Student: How does a small binder hold a site made mostly of oily helix faces, with charges scattered along the edges?

Tutor: It has to bury nonpolar surface without crowding it or stranding a charge. Our target is a FAD-binding monooxygenase from Nocardia, possibly just one domain. All structures and outcomes here are computed, not measured, with each effect judged by comparing predicted interfaces.

Student: The target reads: MSTHDEATGNRQAAWNDNAGELTDDDAGVAAFLTLGDDVVRNLLDVLQRLDRIRGVVEDTKSTLLQVGSASIDLRDLIARLETDLRSANTAMLAITGNWLMSSPERHGPLAIRSPR

The starting minibinder reads: SPPPPPEEEEEEEEEREELKAEARADLEEADEEMEEVMELLEESSVPGGPEFFSRPAEALRFLYEIIRR

Predicted complex (target, then binder):
Amino acid sequence: MSTHDEATGNRQAAWNDNAGELTDDDAGVAAFLTLGDDVVRNLLDVLQRLDRIRGVVEDTKSTLLQVGSASIDLRDLIARLETDLRSANTAMLAITGNWLMSSPERHGPLAIRSPR
Amino acid sequence: SPPPPPEEEEEEEEEREELKAEARADLEEADEEMEEVMELLEESSVPGGPEFFSRPAEALRFLYEIIRR
Repeated sequence: MSTHDEATGNRQAAWNDNAGELTDDDAGVAAFLTLGDDVVRNLLDVLQRLDRIRGVVEDTKSTLLQVGSASIDLRDLIARLETDLRSANTAMLAITGNWLMSSPERHGPLAIRSPR
Repeated sequence: SPPPPPEEEEEEEEEREELKAEARADLEEADEEMEEVMELLEESSVPGGPEFFSRPAEALRFLYEIIRR
């Protein structure tokens, strides 16, 4: 049978591990920080809008039109929140998975740099 | 010209209160979604990883508890 597999396999394993390590770690951390900042800013807007809507609902002087408008805004806000939450959760799971594959001991860019 | 009948004003009040009850149920749903988001942020502090969300998550939970009350 062929015995040529041994030399080829050794070379491929050695060459595939070091591409883009310096920028990949920084990019992964930056993406994680950007996602977190976007989520926080979106949630602050959601909190502000919820506070306004709650005020309209609880105000005895609110008109039928005002309550109706607030109800529509609230349903839109819930739908957007659900969509944003699912997107953020999916992105965070993907980023976390890359961390575990890259650095099983710790999540840190320094661990990846140490081998080289 | 005669004033509008009291029955018509009562119907508007009932419709308004019905919409408010529906909005209160939706507010409870929004609160549940917000709690899920807060837990996601608090759990995103993976052991040994960056703790970037711990302070923003604390601030968001504090504000949320104030607004909710």

Changed residues are always the binder's, and their partners the target's. Asp26 forms a salt bridge with Arg75, Ala30 touches Leu50 and Ile78, and Phe52 meets Phe32 and Leu33. What about Asp26 to Asn, Ala30 to Leu and Phe52 to Leu?

Tutor: That is a large predicted loss. The binder shifts, Leu30 reaches Leu81, and Leu52 meets only Val29. Neutral Asn26 gives up the salt bridge, which may contribute.

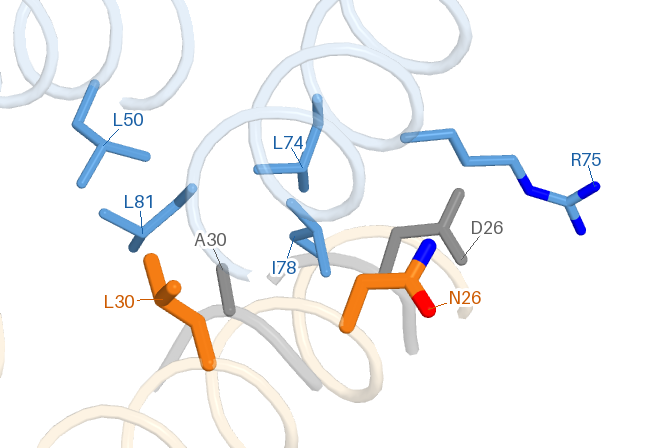
Ala30 to Leu and Asp26 to Asn near the target's Leu50, Arg75 and Ile78, with old side chains gray, new ones orange and target residues blue. These views use one predicted model apiece and draw its polar contacts as dashes; the description keeps to bonds found in a majority of the models.

Student: Leu41 grazes Val39, Leu43 and Met92, while Gly48 has no lasting partner. How do Leu41 to Phe and Gly48 to Leu fare?

Tutor: They score above the start, making this mutant the current lead. Phe41 rests against Val39, Val40 and Met92, and Leu48 against Phe32, Thr96 and Trp99. Both plausibly cover underused nonpolar surface.

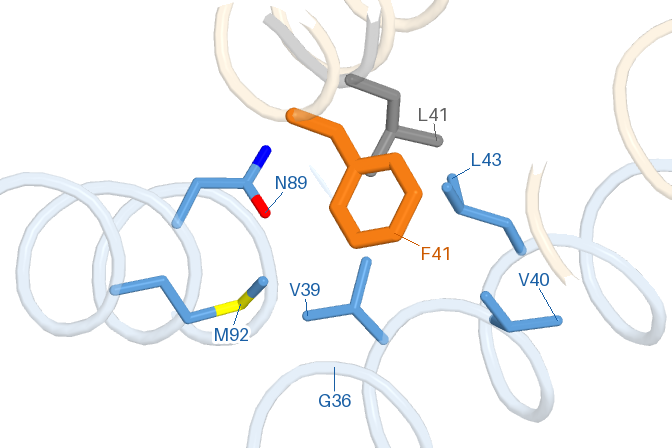
Leu41 to Phe beside the target's Val39, Val40 and Met92.

Student: Lys20 hydrogen-bonds to Ser62 and the Asp59 backbone, and Ala30 touches Ile78. What of Lys20 to Phe with Ala30 to Leu?

Tutor: The mutant scores far below the current lead. Its placement is too uncertain to read contacts from.

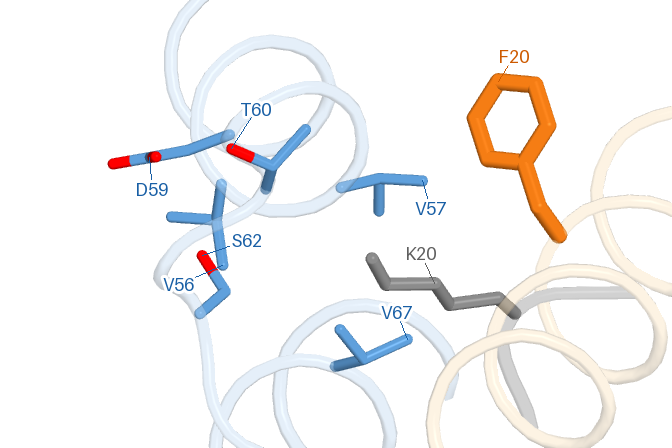
Lys20 to Phe near the target's Asp59, Ser62 and Val67.

Student: And Lys20 to Phe with Ser45 to Ala, where the serine just brushes Phe32?

Tutor: The predicted loss is large. Phe20 lies against Val57 and Val67 without hydrogen bonds, and Ala45 has no regular partner. The binder's Glu15 also leaves Leu64, so a rigid ring may fit poorly by this target loop.

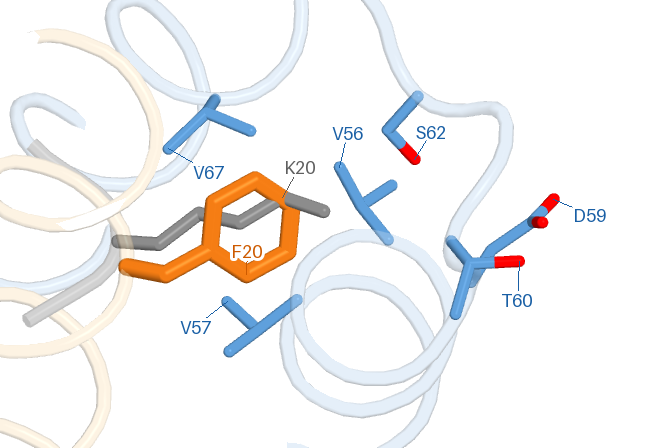
Lys20 to Phe near the target's Val57, Ser62 and Val67.

Student: Val37 contacts Leu43, Leu81 and Leu85, and Phe41 covers Val39, Val40 and Met92. Suppose we take Val37 to Glu and Phe41 to Asn?

Tutor: That falls far below the current lead, with no reliable binding arrangement. Burying polar groups among oily residues probably costs them their water without offering a replacement.

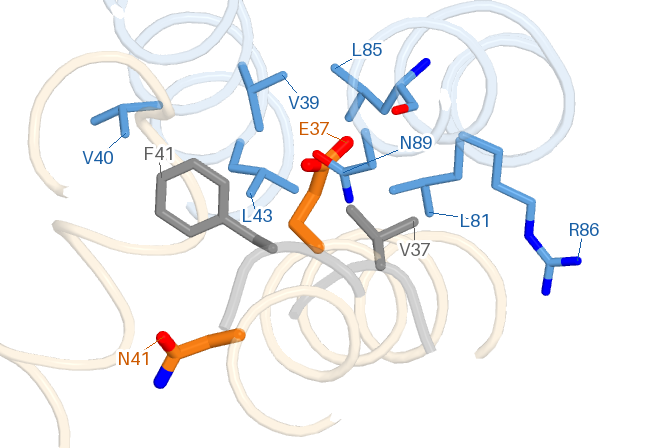
Val37 to Glu and Phe41 to Asn, overlaid on the earlier pose, near the target's Val39, Leu43 and Leu85.

Student: Glu36 pairs with Arg86. What about Glu36 to Leu, plus Phe41 to Tyr on that same oily patch?

Tutor: It is a predicted loss. Leu36 finds no stable contact, and Tyr41 trades Val40 for Gly36. The binder's Glu33 also loses its salt bridge to Arg86. Either lost charge pairing or the added hydroxyl could be responsible.

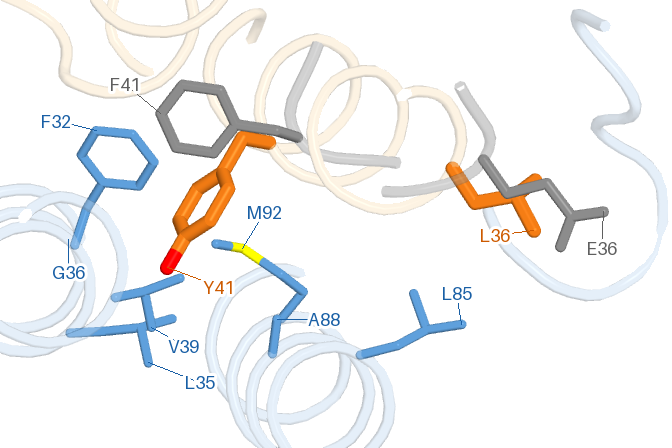
Phe41 to Tyr and Glu36 to Leu near the target's Val39, Leu85 and Met92.

Student: Glu15 leans on Leu64, and Ala30 on Ile78. How about Glu15 to Ile and Ala30 to Trp?

Tutor: The result is a large predicted loss, and the binder cannot be placed with confidence. Tryptophan may simply be too big for alanine's space.

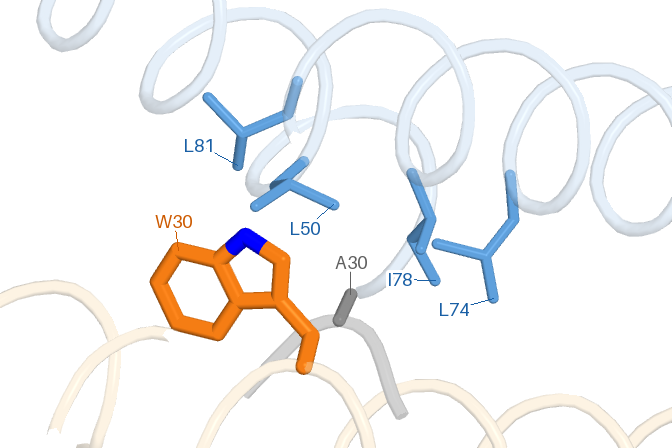
Ala30 to Trp among the target's Leu50, Leu74, Ile78 and Leu81.

Student: Pro47 touches Thr96 and Leu100, Pro50 has no settled contact, and Leu63 skims Leu44 and Leu47. What follows from Pro47 to Ile, Pro50 to Ser and Leu63 to Lys?

Tutor: A predicted gain, and all three carry forward. The binder repositions, with Ile47 grazing Thr96 and Ser50 grazing Trp99. Lys63 lies against Val40 and forms a salt bridge with Asp37. That pairing may help, as may the backbone freedom from removing prolines.

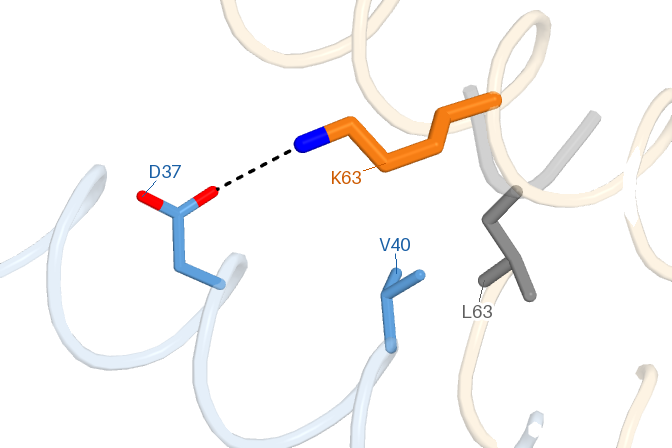
Leu63 to Lys by the target's Asp37 and Val40, with the old binder overlaid on the new pose.

Student: Phe52 now touches Val29, and Arg69 has no consistent partner. What about Phe52 to Lys and Arg69 to Ile?

Tutor: This scores above the current lead and replaces it. Lys52 keeps Val29 and adds a salt bridge to Asp25, while Ile69 remains unengaged. Lysine's oily stem and charged tip seem suited to this edge, though its effect isn't isolated.

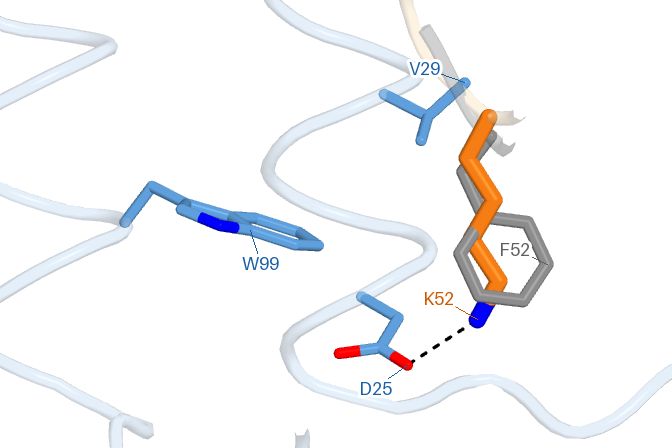
Phe52 to Lys near the target's Asp25, Val29 and Trp99.

Student: Ala30 now faces Leu50, and Leu48 meets Phe32, Thr96 and Trp99. And Ala30 to Arg with Leu48 to Met?

Tutor: Together they bring a large predicted loss. Met48 keeps those partners and adds a backbone hydrogen bond to Trp99. Arg30 reaches Ile78 and Leu81, which the binder's Glu29 and Glu33 respectively lose, suggesting crowding.

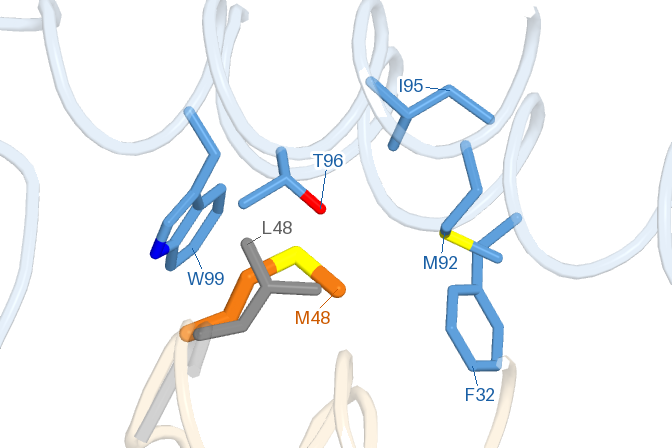
Leu48 to Met beside the target's Phe32, Thr96 and Trp99.

Student: Lys20 now hydrogen-bonds to the Val57 and Asp59 backbones, and Met34 sits among Leu43, Leu47, Leu50 and Leu81. What of Lys20 to Phe and Met34 to Leu?

Tutor: They score far below the current lead. Phe20 touches Val57 and Val67 without those bonds, and Leu34 misses Leu50. Methionine's flexible reach may fit this pocket better.

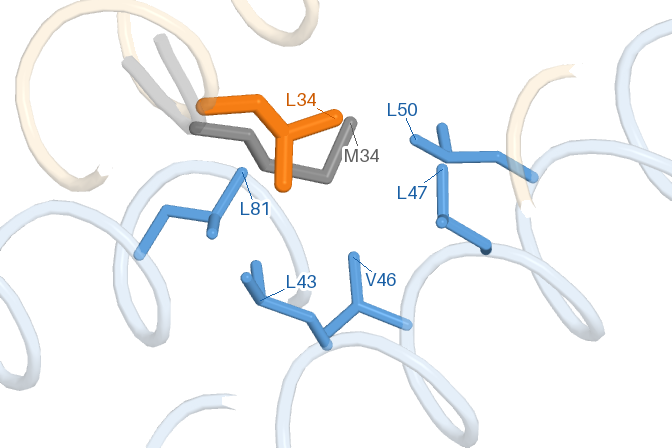
Met34 to Leu among the target's Leu43, Leu47, Leu50 and Leu81.

Student: Ser44 touches Met92. Suppose Ser44 to His joins Lys20 to Phe and Met34 to Leu?

Tutor: The predicted loss is again large. His44 extends to Leu93 and Thr96, but that evidently cannot offset the other two changes.

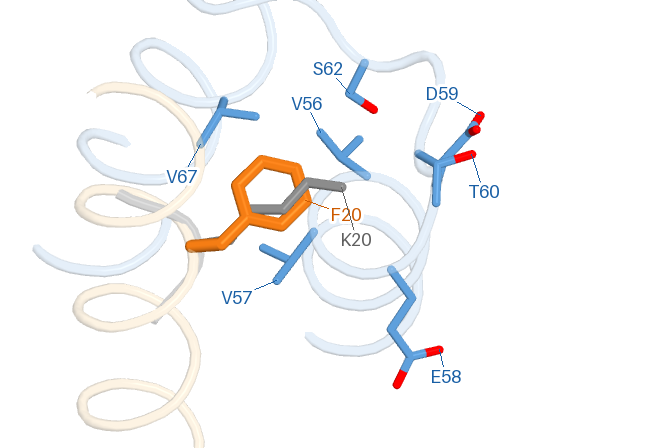
Lys20 to Phe near the target's Val57, Asp59 and Val67.

Student: Phe53 contacts Gly28, Val29, Phe32 and Trp99. What about Phe53 to Ser with Ser44 to His, beside Met92?

Tutor: That mutant lands far below the current lead. His44 hydrogen-bonds to Thr96, but Ser53 retains only Phe32. Removing the ring probably leaves an aromatic patch poorly covered.

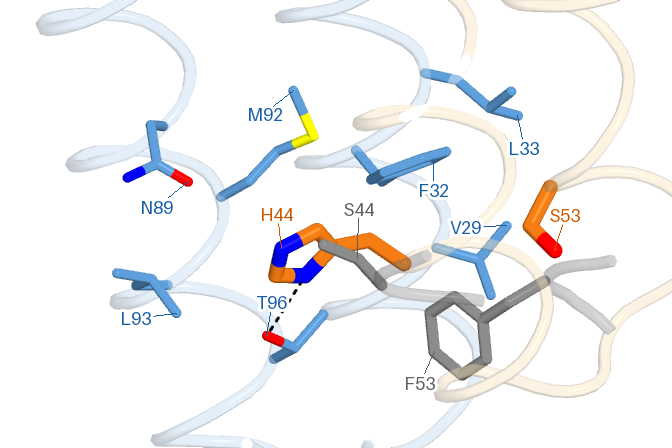
Phe53 to Ser and Ser44 to His near the target's Val29, Phe32, Met92 and Thr96.

Student: Leu27 touches Arg54 and Leu74, and Ile67 touches Leu44 and Leu47. How do Leu27 to Ile and Ile67 to Leu compare?

Tutor: They score about level, so the current lead stays. Ile27 adds Leu50, while Leu67 drops Leu47. Similar size and chemistry may make this an even trade.

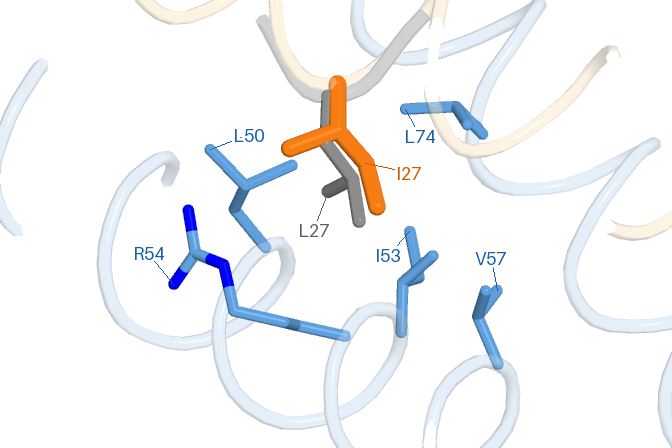
Leu27 to Ile near the target's Leu50, Arg54 and Leu74.

Student: What about Ala30 to Leu, facing Leu50, with Ser44 to His, facing Met92?

Tutor: A large predicted loss follows. Leu30 adds Val46, Ile78 and Leu81, and His44 adds Thr96. Yet the binder's Met34 loses Leu50, and its Val37 loses Leu43. Extra bulk may be displacing the existing fit.

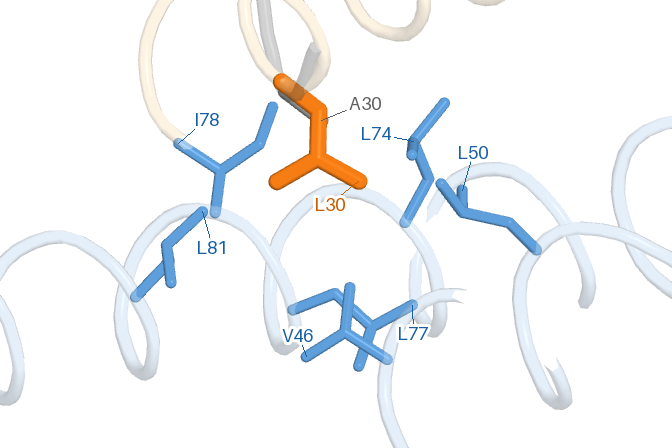
Ala30 to Leu among the target's Val46, Leu50, Ile78 and Leu81.

Student: Arg68 rests against Leu47. And Arg68 to Lys alongside Ser44 to His at Met92?

Tutor: This scores far below the current lead. Lys68 keeps Leu47 and His44 adds Leu93 and Thr96, but the binder's Leu48 loses Phe32. Since the lysine swap is mild, histidine is the likelier culprit.

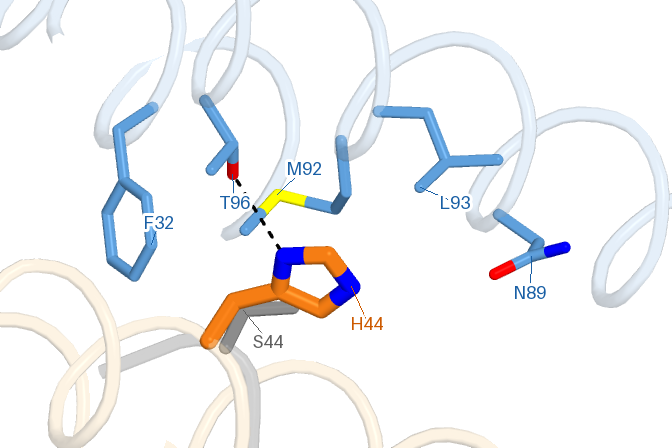
Ser44 to His near the target's Met92, Leu93 and Thr96.

Student: Lys20 has its bonds to the target backbone, and Asp26 now touches Leu74 and Ile78. What about Lys20 to Thr and Asp26 to Gly?

Tutor: The prediction is essentially unchanged, and neither is kept. Thr20 only skims Val57 and Val67, and Gly26 only skims its old partners. So lysine's hydrogen bonds appear dispensable, at least in this combination.

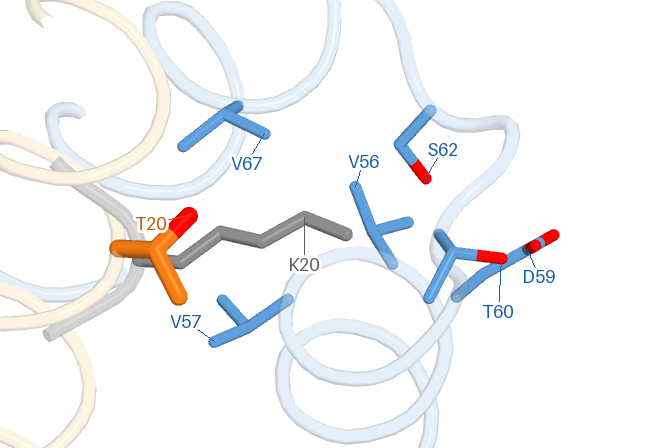
Lys20 to Thr near the target's Val57, Asp59 and Val67.

Student: Tyr64 lies against Leu43. How does Tyr64 to Leu fare with Ser44 to His, next to Met92?

Tutor: It gives a large predicted loss. His44 hydrogen-bonds to Thr96, but the binder's Leu40 loses Met92, and Leu64 merely brushes Val40 and Leu43. Crowding at one site and underfilling at the other could both matter.

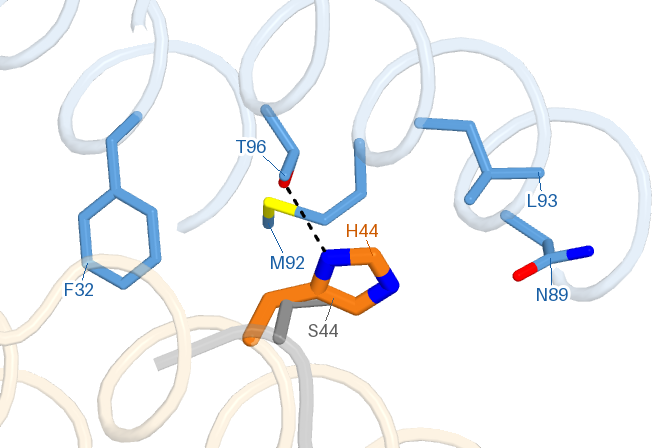
Ser44 to His near the target's Asn89, Met92 and Thr96.

Student: Glu33 touches Leu81 and sits near the like-charged Glu82. What of Glu33 to Val, with Lys20 to Ser at the Val57 and Asp59 backbones?

Tutor: The pair scores far below the current lead. Val33 contacts Leu81 and Glu82 without the repulsion, and Ser20 grazes Val57 and Val67, much as threonine does. The contacts don't explain this loss.

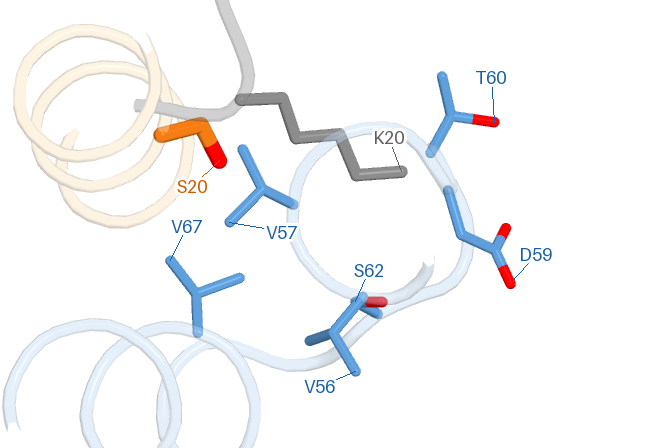
Lys20 to Ser near the target's Val57, Asp59 and Val67.

Student: Which design is best overall?

Tutor: The one carrying Phe41, Ile47, Leu48, Ser50, Lys52, Lys63 and Ile69. It scores far above the start, with a confidently predicted interface, although Lys63 no longer shows its salt bridge to Asp37.

Its sequence is: SPPPPPEEEEEEEEEREELKAEARADLEEADEEMEEVMELFEESSVILGSEKFSRPAEALRFKYEIIRI

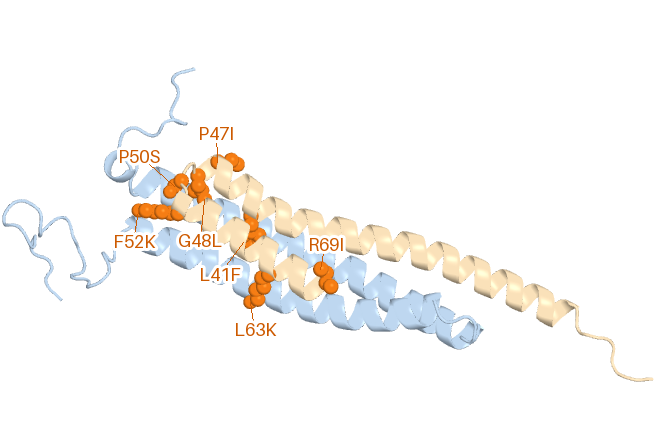
The final complex, with the target pale blue, the binder pale orange and side chains that differ from the start as orange spheres.

Student: So what does this target want from a binder?

Tutor: The predictions favor a well-fitted nonpolar strip. The binder's Met34 and Val37 meet the leucines around the target's Leu43, and its Phe41 covers Val39 and Met92. Its Leu48 and Phe53 share the target's Phe32 and Trp99, while medium aliphatic side chains suit binder positions 27 and 67. Charges fit best at the edges, where the binder's Asp31 pairs with Arg54 and its Lys52 with Asp25.

They also favor keeping binder positions 30 and 44 small, and avoiding phenylalanine at 20 or polar replacements at 37, 41 and 53. Those warnings are inferences from combined changes, but the pattern recurs: a bigger side chain can touch more of the target and still belong to a design predicted to bind less well.